# Side-chain swaps in a nanobody against primosomal replication protein N

Target, primosomal replication protein N from Thermithiobacillus: MPNAGLDTNLTHLGGIIAQVDPVRYTPAGKIVHGFVLEHRSVLLEAGLPRHSHCRIRVVAIDLAPEQLALIQPQTGVVVSGFLARERVGRENRLVLHAQAVRAAQGKSV

Starting nanobody: QVQLQESGGGLVQAGGSLRLSCAVSGITVSTAIMYWYRQAPGKQRELVAIIYPRGKTSYADSAKGRFTISRDNTKNTVYLQMDNLKPEDTAVYYCNAQEGSNNYWGQGTQVTVSS

Here is the predicted structure of the unmutated complex.
């Protein structure tokens, strides 16, 4: 039963880029872009409005030039990708690995 | 204080060449992502070329094969060599440095290509 949904790991998150890291490199020499995505919205939960606010670190590898132009503080984007744990120094944290980054098409908040 | 100052623009005939310079102070060009952008009248600013801290380069399709970004770390200066210039290359060219969340822009230098 490998397709019973246990392999599903897909996140779509819209927000404003709050912080951009200096670039890093993989051992293979690929360029790693890191940034913080801040999400704010009002969503329905059990039929009631809930303010949703979160910040998550995003990593993206080998962005095309047009996607790189979006990675600036205060830029609205939607990131699609998967969640994974990343060890940074002695810390473990949940990171969104971007498979796509696109400009936000409407209001975000 | 970080400053970026472009130079080398001017008027050139189609098919000619120009070399733009971006002199940088206040940060080290080899620790930043360095960009060249351009903006023609009535158009949106567009990316032209990128040089990354380790020296990898990338180009917009309109610049590939004609333009070369390079860097001289001892002079803390970034260059854009522009060859086989066309009238559609006429624009103000801007140097831009991105160091993490910090983003710095030059004042721009005018390039005008006559037919």
């Amino acid at each position: 039963m490998p397709n019973a949904g246990l392999d599903t790991n897909l996140t779509h998150l819209g927000g404003i880029i709050a912080q951009v890291d200096p670039v890093r490199y993989t051992p293979a020499g690929k360029i790693v872009h890191g940034f913080v995505l801040e999400h704010r919205s009002v969503l329905l939960e059990a039929g009631l409005p809930r303010h949703s606010h979160c910040r998550i670190r995003v990593v993206a590898i080998d962005l095309a030039p047009e996607q790189l132009a979006l990675i600036q503080p205060q830029t609205g984007v939607v990131v699609s990708g998967f969640l994974a744990r990343e060890r940074v120094g002695r810390e473990n944290r949940l990171v969104l690995h971007a498979q796509a980054v696109r400009a936000a098409q409407g209001k975000s908040v | 204080q970080v400053q970026l100052q472009e130079s080398g623009g001017g008027l050139v005939q189609a098919g000619g060449s120009l070399r733009l310079s971006c002199a940088v102070s206040g940060i080290t060009v080899s620790t930043a992502i360095m960009y060249w952008y351009r903006q023609a009248p009535g158009k949106q600013r567009e990316l032209v070329a990128i040089i990354y801290p380790r020296g990898k380069t990338s180009y917009a399709d309109s610049a590939k094969g004609r333009f070369t970004i390079s860097r001289d770390n001892t002079k803390n200066t970034v260059y854009l060599q522009m060859d086989n210039l066309k009238p559609e290359d006429t624009a103000v060219y801007y140097c831009n440095a991105q160091e993490g969340s910090n983003n710095y822009w030059g004042q721009g230098t005018q390039v005008t290509v006559s037919s």

The target's site spanned strands bearing Val20, Tyr25, Ile31 and His33, a loop with Val23, a helix with Pro65, Glu66, Leu68 and Ala69, and the adjoining loop Ile71 to Pro73. Nobody measured binding; all structures and effects here came from a prediction model.

Each candidate was built on, and compared with, the incumbent, the best design up to that point. Swapped residues are the binder's, and the residues they touch are the target's. Numbering is sequential along each chain, without an antibody scheme.

## Gln98Leu

Gln98, in CDR3, hydrogen-bonded to the target's Ile71 backbone. The model said Gln98Leu greatly strengthened the interface, and this candidate became the incumbent.

Leucine lay against Gln72 and Pro73, where nonpolar contact was probably worth more than the hydrogen bond. Elsewhere, binder Tyr52 gained a hydrogen bond to target His33 and binder Asn96 one to Gln72, while binder Lys56 lost its salt bridge to Asp62.

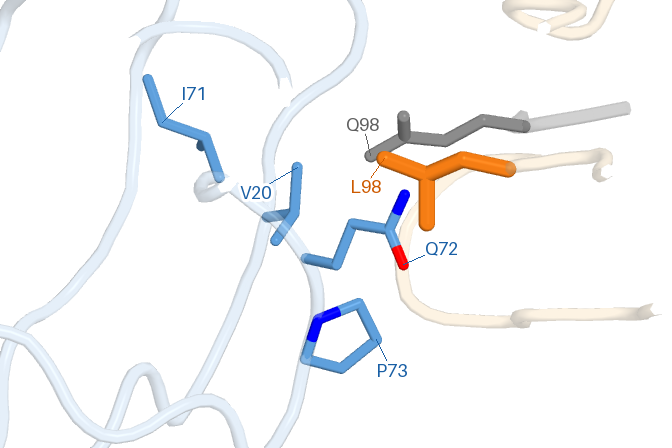
Gln98Leu beside Val20, Ile71, Gln72 and Pro73, with the old side chain gray, the new one orange and target residues blue. These views use one predicted model apiece and draw its polar contacts as dashes; only those that persist from model to model count as bonds in the text.

## Tyr52Phe + Asn103Gln

Tyr52, in CDR2, touched the target's Ile31 and hydrogen-bonded to His33; Asn103, in CDR3, bonded to Gln72 and touched Pro73. With both swaps, predicted binding went down against the incumbent.

Phenylalanine kept its packing and reached Leu68 but could not bond to His33. Glutamine held Gln72 but left Pro73. Either loss might have mattered.

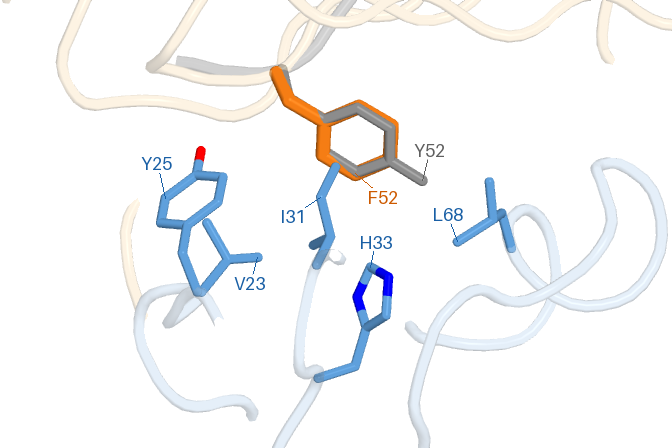
Tyr52Phe near the target's Val23, Tyr25, Ile31, His33 and Leu68.

## Tyr35Arg

Tyr35, in CDR1, rested on the target's Ala69. The Tyr35Arg variant was predicted to be less able to bind.

Arginine hydrogen-bonded to the backbone of Leu68 and Ile71, while binder Asn96 lost its bond to Gln72. The new bonds may not have repaid the cost of burying a charge.

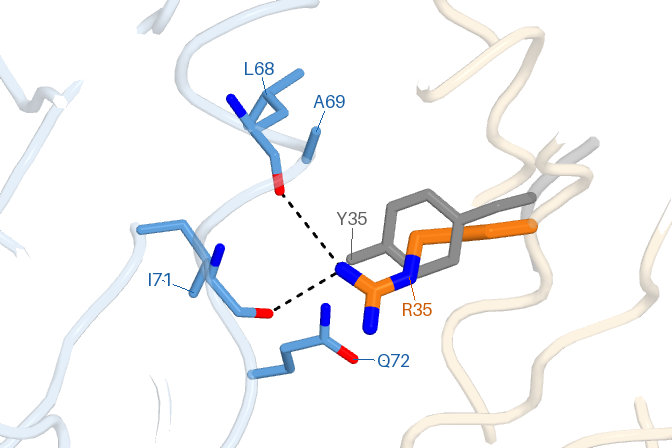
Tyr35Arg near the target's Leu68, Ala69, Ile71 and Gln72.

## Asn103Ser

Asn103 bonded to the target's Gln72 and touched Pro73. Under Asn103Ser, computed binding showed no clear shift, and the incumbent stayed.

Serine reproduced both contacts, suggesting that a small polar side chain sufficed.

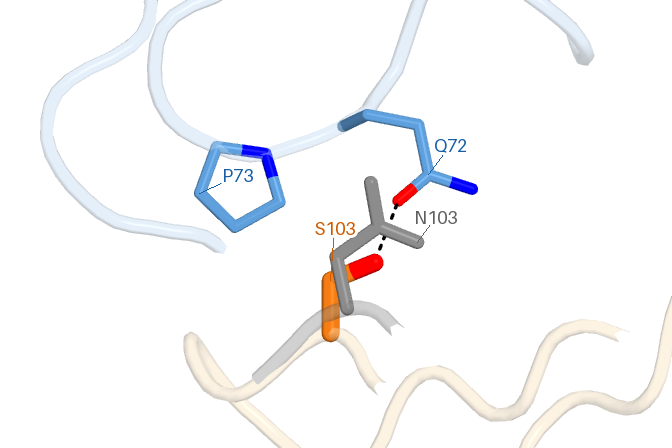
Asn103Ser beside the target's Gln72 and Pro73.

## Pro53Asn

Pro53, in CDR2, lay against the target's Val23. Predicted binding under Pro53Asn was severely impaired.

The model could not place this candidate reliably. Proline restricts the backbone, so the swap may have loosened the loop besides removing a nonpolar contact.

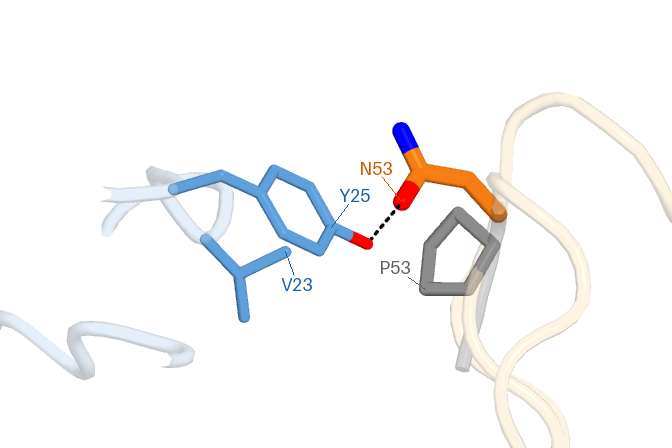
Pro53Asn near the target's Val23 and Tyr25.

## Asn103Tyr

Asn103 again started against the target's Gln72 and Pro73. The model said Asn103Tyr weakened the interface sharply.

No dependable complex emerged. A position that accepted asparagine and serine probably lacked room for a ring.

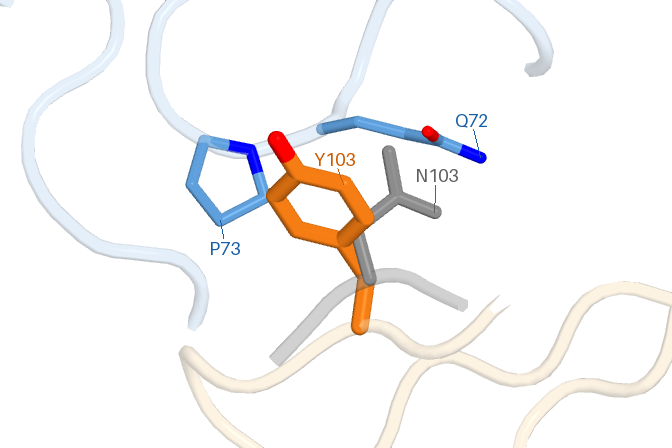
Asn103Tyr beside the target's Gln72 and Pro73.

## Tyr35Glu + Ser58His

Tyr35 touched the target's Ala69, and Ser58, in CDR2, touched Pro65. Together the swaps sent predicted binding far below the incumbent's.

The binding arrangement became uncertain. Glutamate against a nonpolar patch was a plausible cause, but histidine's share could not be separated.

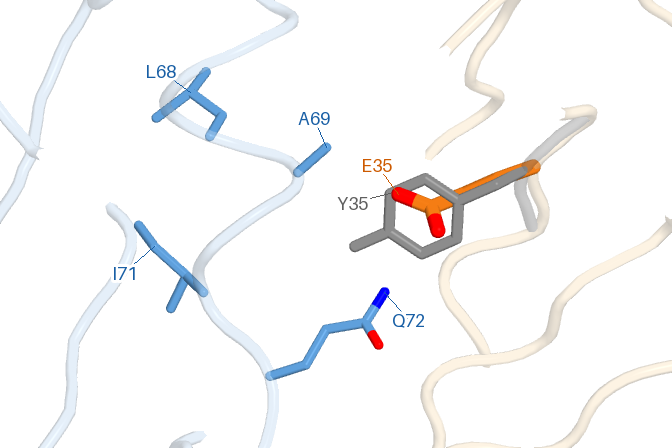
Tyr35Glu laid onto the earlier design's pose, near the target's Leu68, Ala69, Ile71 and Gln72.

## Ser101Arg

Ser101, in CDR3, hydrogen-bonded to the target's Val20 backbone. Ser101Arg was expected to leave the nanobody much less able to bind.

The model found no convincing placement. Arginine probably could not fit where serine had tucked close to the strand.

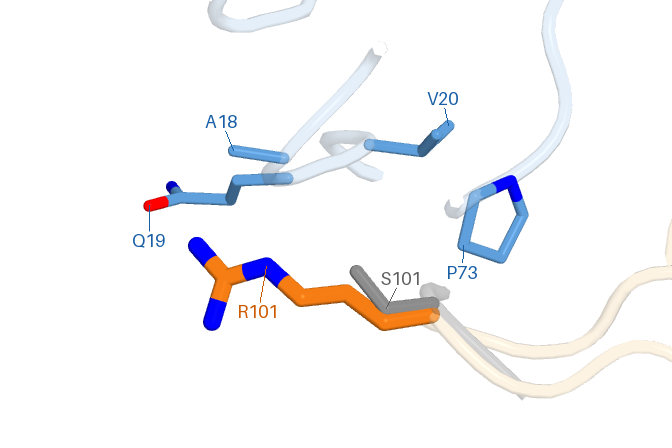
Ser101Arg laid onto the earlier design's pose, near the target's Ala18, Gln19, Val20 and Pro73.

## Tyr52Thr

Tyr52 touched the target's Ile31 and bonded to His33. With Tyr52Thr, the direction of computed binding was steeply downward.

Its docking was unresolved. Threonine has a hydroxyl too, but was presumably too short to reach His33 or replace the ring.

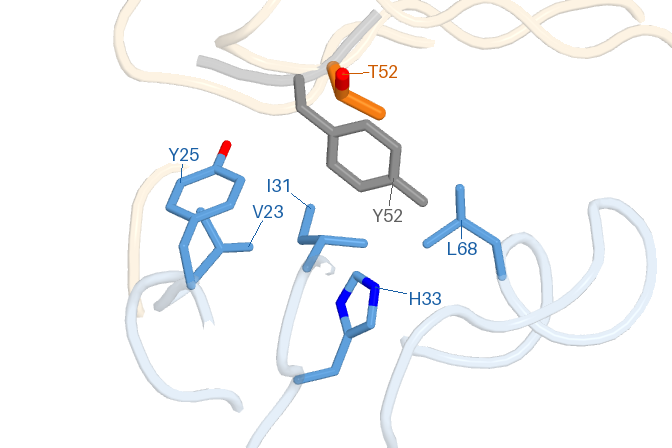
Tyr52Thr near the target's Val23, Tyr25, Ile31, His33 and Leu68.

## Arg54Pro + Gly100Ile

Arg54, in CDR2, lay on the target's Tyr25, while Gly100, in CDR3, only grazed Val20. Predicted binding under the pair was badly impaired.

No trustworthy structure resulted. Introducing proline and replacing glycine both limit backbone shapes, so either loop might have been distorted.

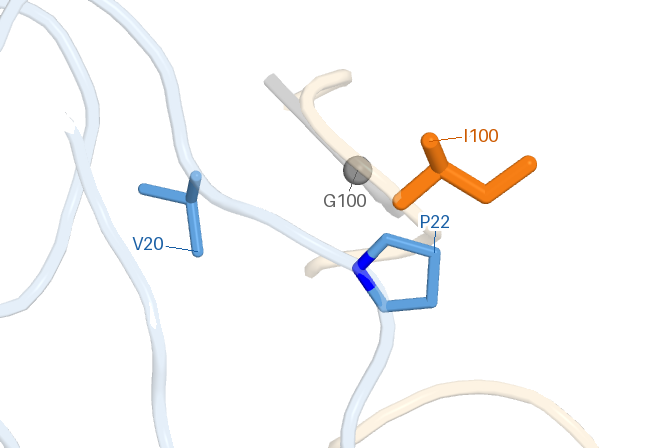
Gly100Ile near the target's Val20 and Pro22.

## Asn96Lys

Asn96, at the base of CDR3, hydrogen-bonded to the target's Gln72. The model said Asn96Lys greatly weakened the interface.

The candidate had no reliable position on the target. Lysine's length and charge probably suited this short, neutral link poorly.

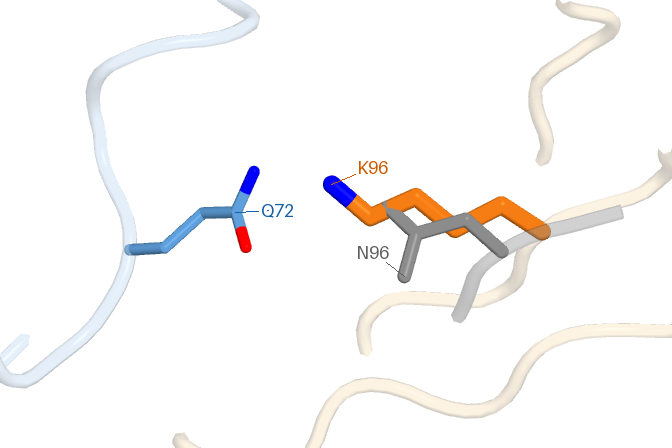
Asn96Lys beside the target's Gln72.

## Ser58Leu

Ser58 touched the target's Pro65. Ser58Leu put predicted binding far above the incumbent's, and the swap was carried forward.

Leucine retained that partner, and binder Tyr52 gained contact with Val23. A larger nonpolar side chain likely covered the proline ring better.

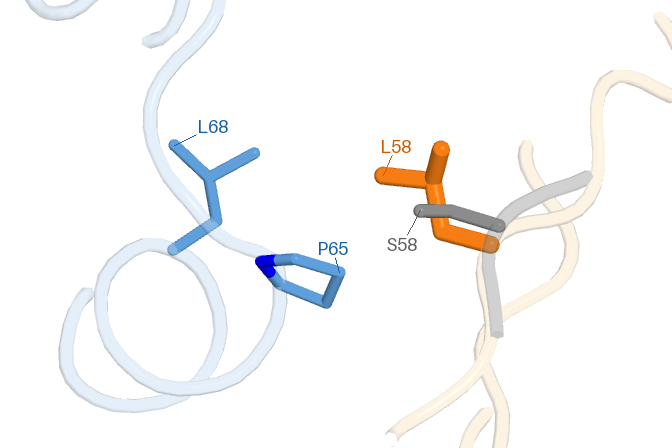
Ser58Leu near the target's Pro65 and Leu68.

## Tyr59Leu + Leu98Met

Tyr59, in CDR2, merely brushed the target's Pro65; Leu98 lay against Gln72 and Pro73. This variant was predicted to be far less able to bind.

Leu59 remained marginal. Methionine kept both partners and added Val20, while binder Asn103 lost Pro73. These modest changes did not explain the drop or single out either swap.

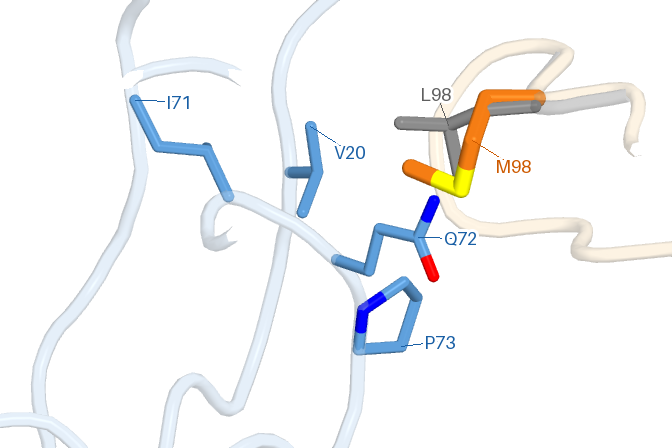
Leu98Met near the target's Val20, Ile71, Gln72 and Pro73.

## Arg54His

Arg54 rested on the target's Tyr25. For Arg54His, computed binding moved strongly downward.

Histidine touched both Tyr25 and Ile31, so the contacts gave no explanation. Arginine's reach and positive charge may have suited the aromatic ring better.

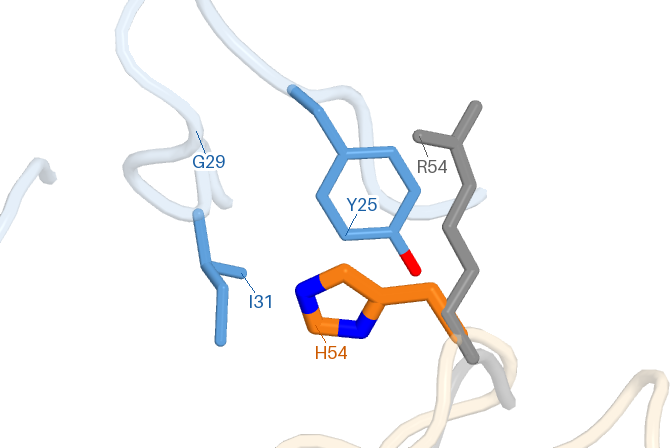
Arg54His near the target's Tyr25, Gly29 and Ile31.

## Ile50Phe + Thr57Ile

In CDR2, Ile50 touched the target's Pro65, and Thr57 had no stable partner. Predicted binding under the two swaps was improved, making this the incumbent.

Phenylalanine stayed on Pro65, and Ile57 also lacked a steady contact. Binder Leu47 gained Glu66, while binder Ile33 and Pro53 lost Val23. Aromatic packing against proline may have helped, but neither swap was tested alone.

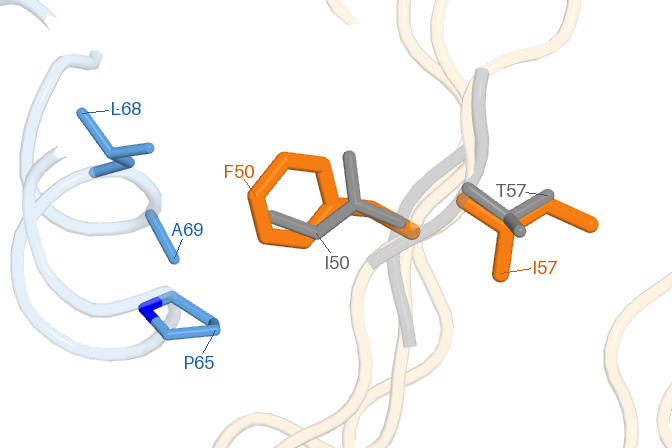
Ile50Phe + Thr57Ile with the target's Pro65, Leu68 and Ala69.

## Tyr52Leu

Tyr52 now touched the target's Val23, Ile31 and His33, hydrogen-bonding to the histidine. The model said Tyr52Leu weakened the interface severely.

The complex could not be modelled with confidence. Nonpolar bulk apparently could not replace a ring carrying a hydroxyl.

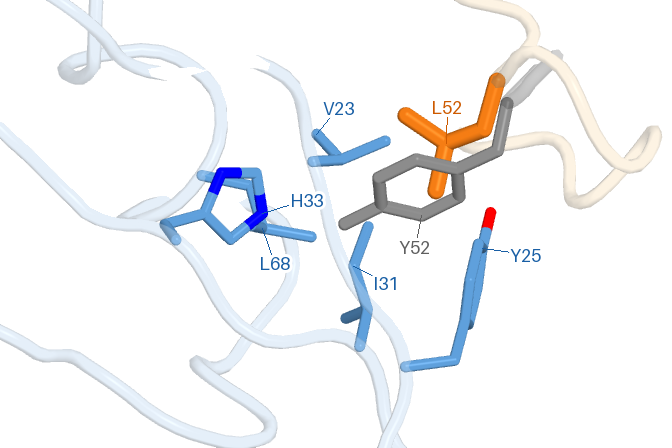
Tyr52Leu near the target's Val23, Tyr25, Ile31, His33 and Leu68.

## Leu98Gln

Leu98 lay against the target's Gln72 and Pro73. Reverting it to glutamine took predicted binding below the incumbent's.

Glutamine recovered the Ile71 backbone bond and touched Gln72 but lost Pro73, supporting the inference that covering the proline mattered more.

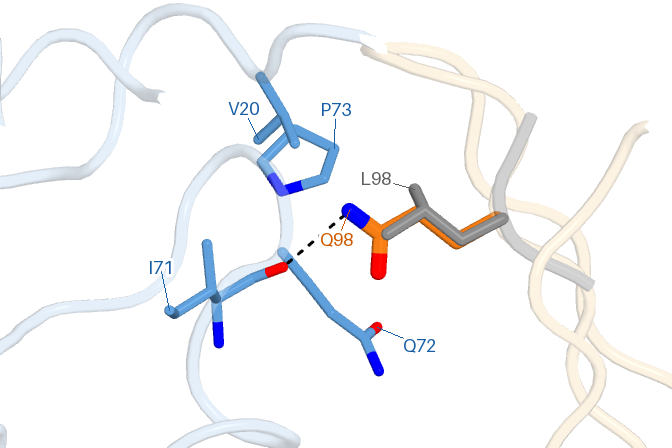
Leu98Gln near the target's Val20, Ile71, Gln72 and Pro73.

## Leu98Glu

Leu98 again began on the target's Gln72 and Pro73. Leu98Glu was expected to leave the binder far less able to bind.

No credible docking remained. Glutamate brought charge to a spot that seemed to prefer hydrocarbon, and unlike glutamine could not donate a hydrogen bond to a backbone carbonyl.

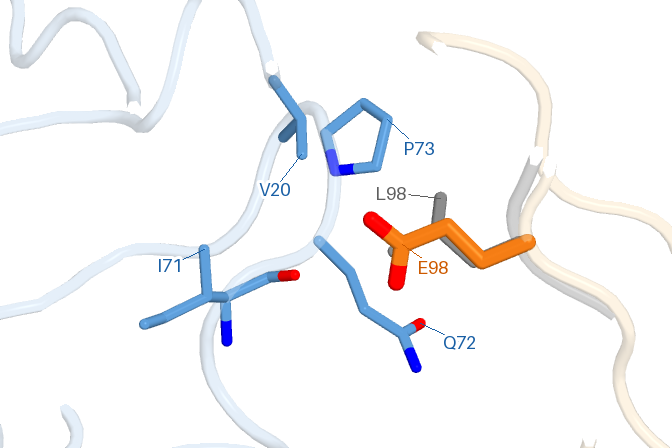
Leu98Glu laid onto the earlier design's pose, near the target's Val20, Ile71, Gln72 and Pro73.

## Tyr52Phe

Tyr52 touched the target's Val23 and Ile31 and bonded to His33. With Tyr52Phe alone, computed binding turned sharply downward.

The model no longer settled on a complex. Only the hydroxyl had been removed, which pointed to the His33 hydrogen bond as important.

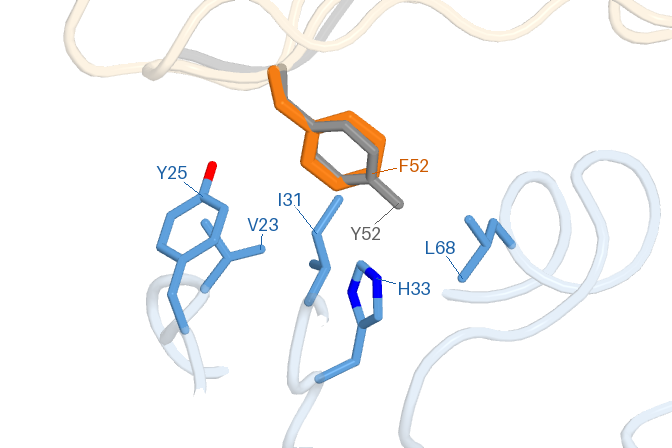
Tyr52Phe near the target's Val23, Tyr25, Ile31, His33 and Leu68.

## What this target wanted

The best design carried Gln98Leu + Ser58Leu + Ile50Phe + Thr57Ile. It had a confidently modelled interface and was predicted to bind far better than the start.

Final sequence: QVQLQESGGGLVQAGGSLRLSCAVSGITVSTAIMYWYRQAPGKQRELVAFIYPRGKILYADSAKGRFTISRDNTKNTVYLQMDNLKPEDTAVYYCNALEGSNNYWGQGTQVTVSS

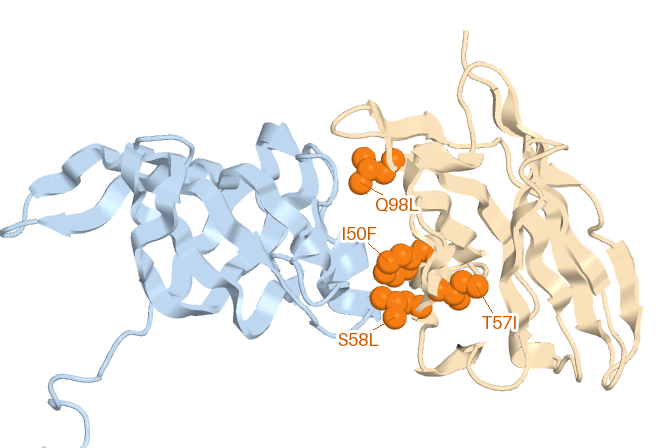
The final complex, with the target pale blue, the binder pale orange and side chains differing from the start as orange spheres.

The predictions favored nonpolar cover for the target's prolines: binder Leu98 on Pro73, and Leu58 on Pro65, where Phe50 also sat, though its individual benefit was unproven. They favored keeping binder Tyr52, with its hydroxyl, at His33, Arg54 on Tyr25, Tyr35 on Ala69 and proline at 53. In CDR3, they preferred small polar side chains: Ser101 at the target's Val20 backbone, and Asn96 with asparagine or serine at 103 around Gln72.

They disfavored new charges at binder positions 35, 96, 98 and 101, a bulky ring at 103, and every replacement tried for Tyr52. An extra contact or hydrogen bond did not by itself improve predicted binding; the side chain apparently had to match its patch in size and polarity.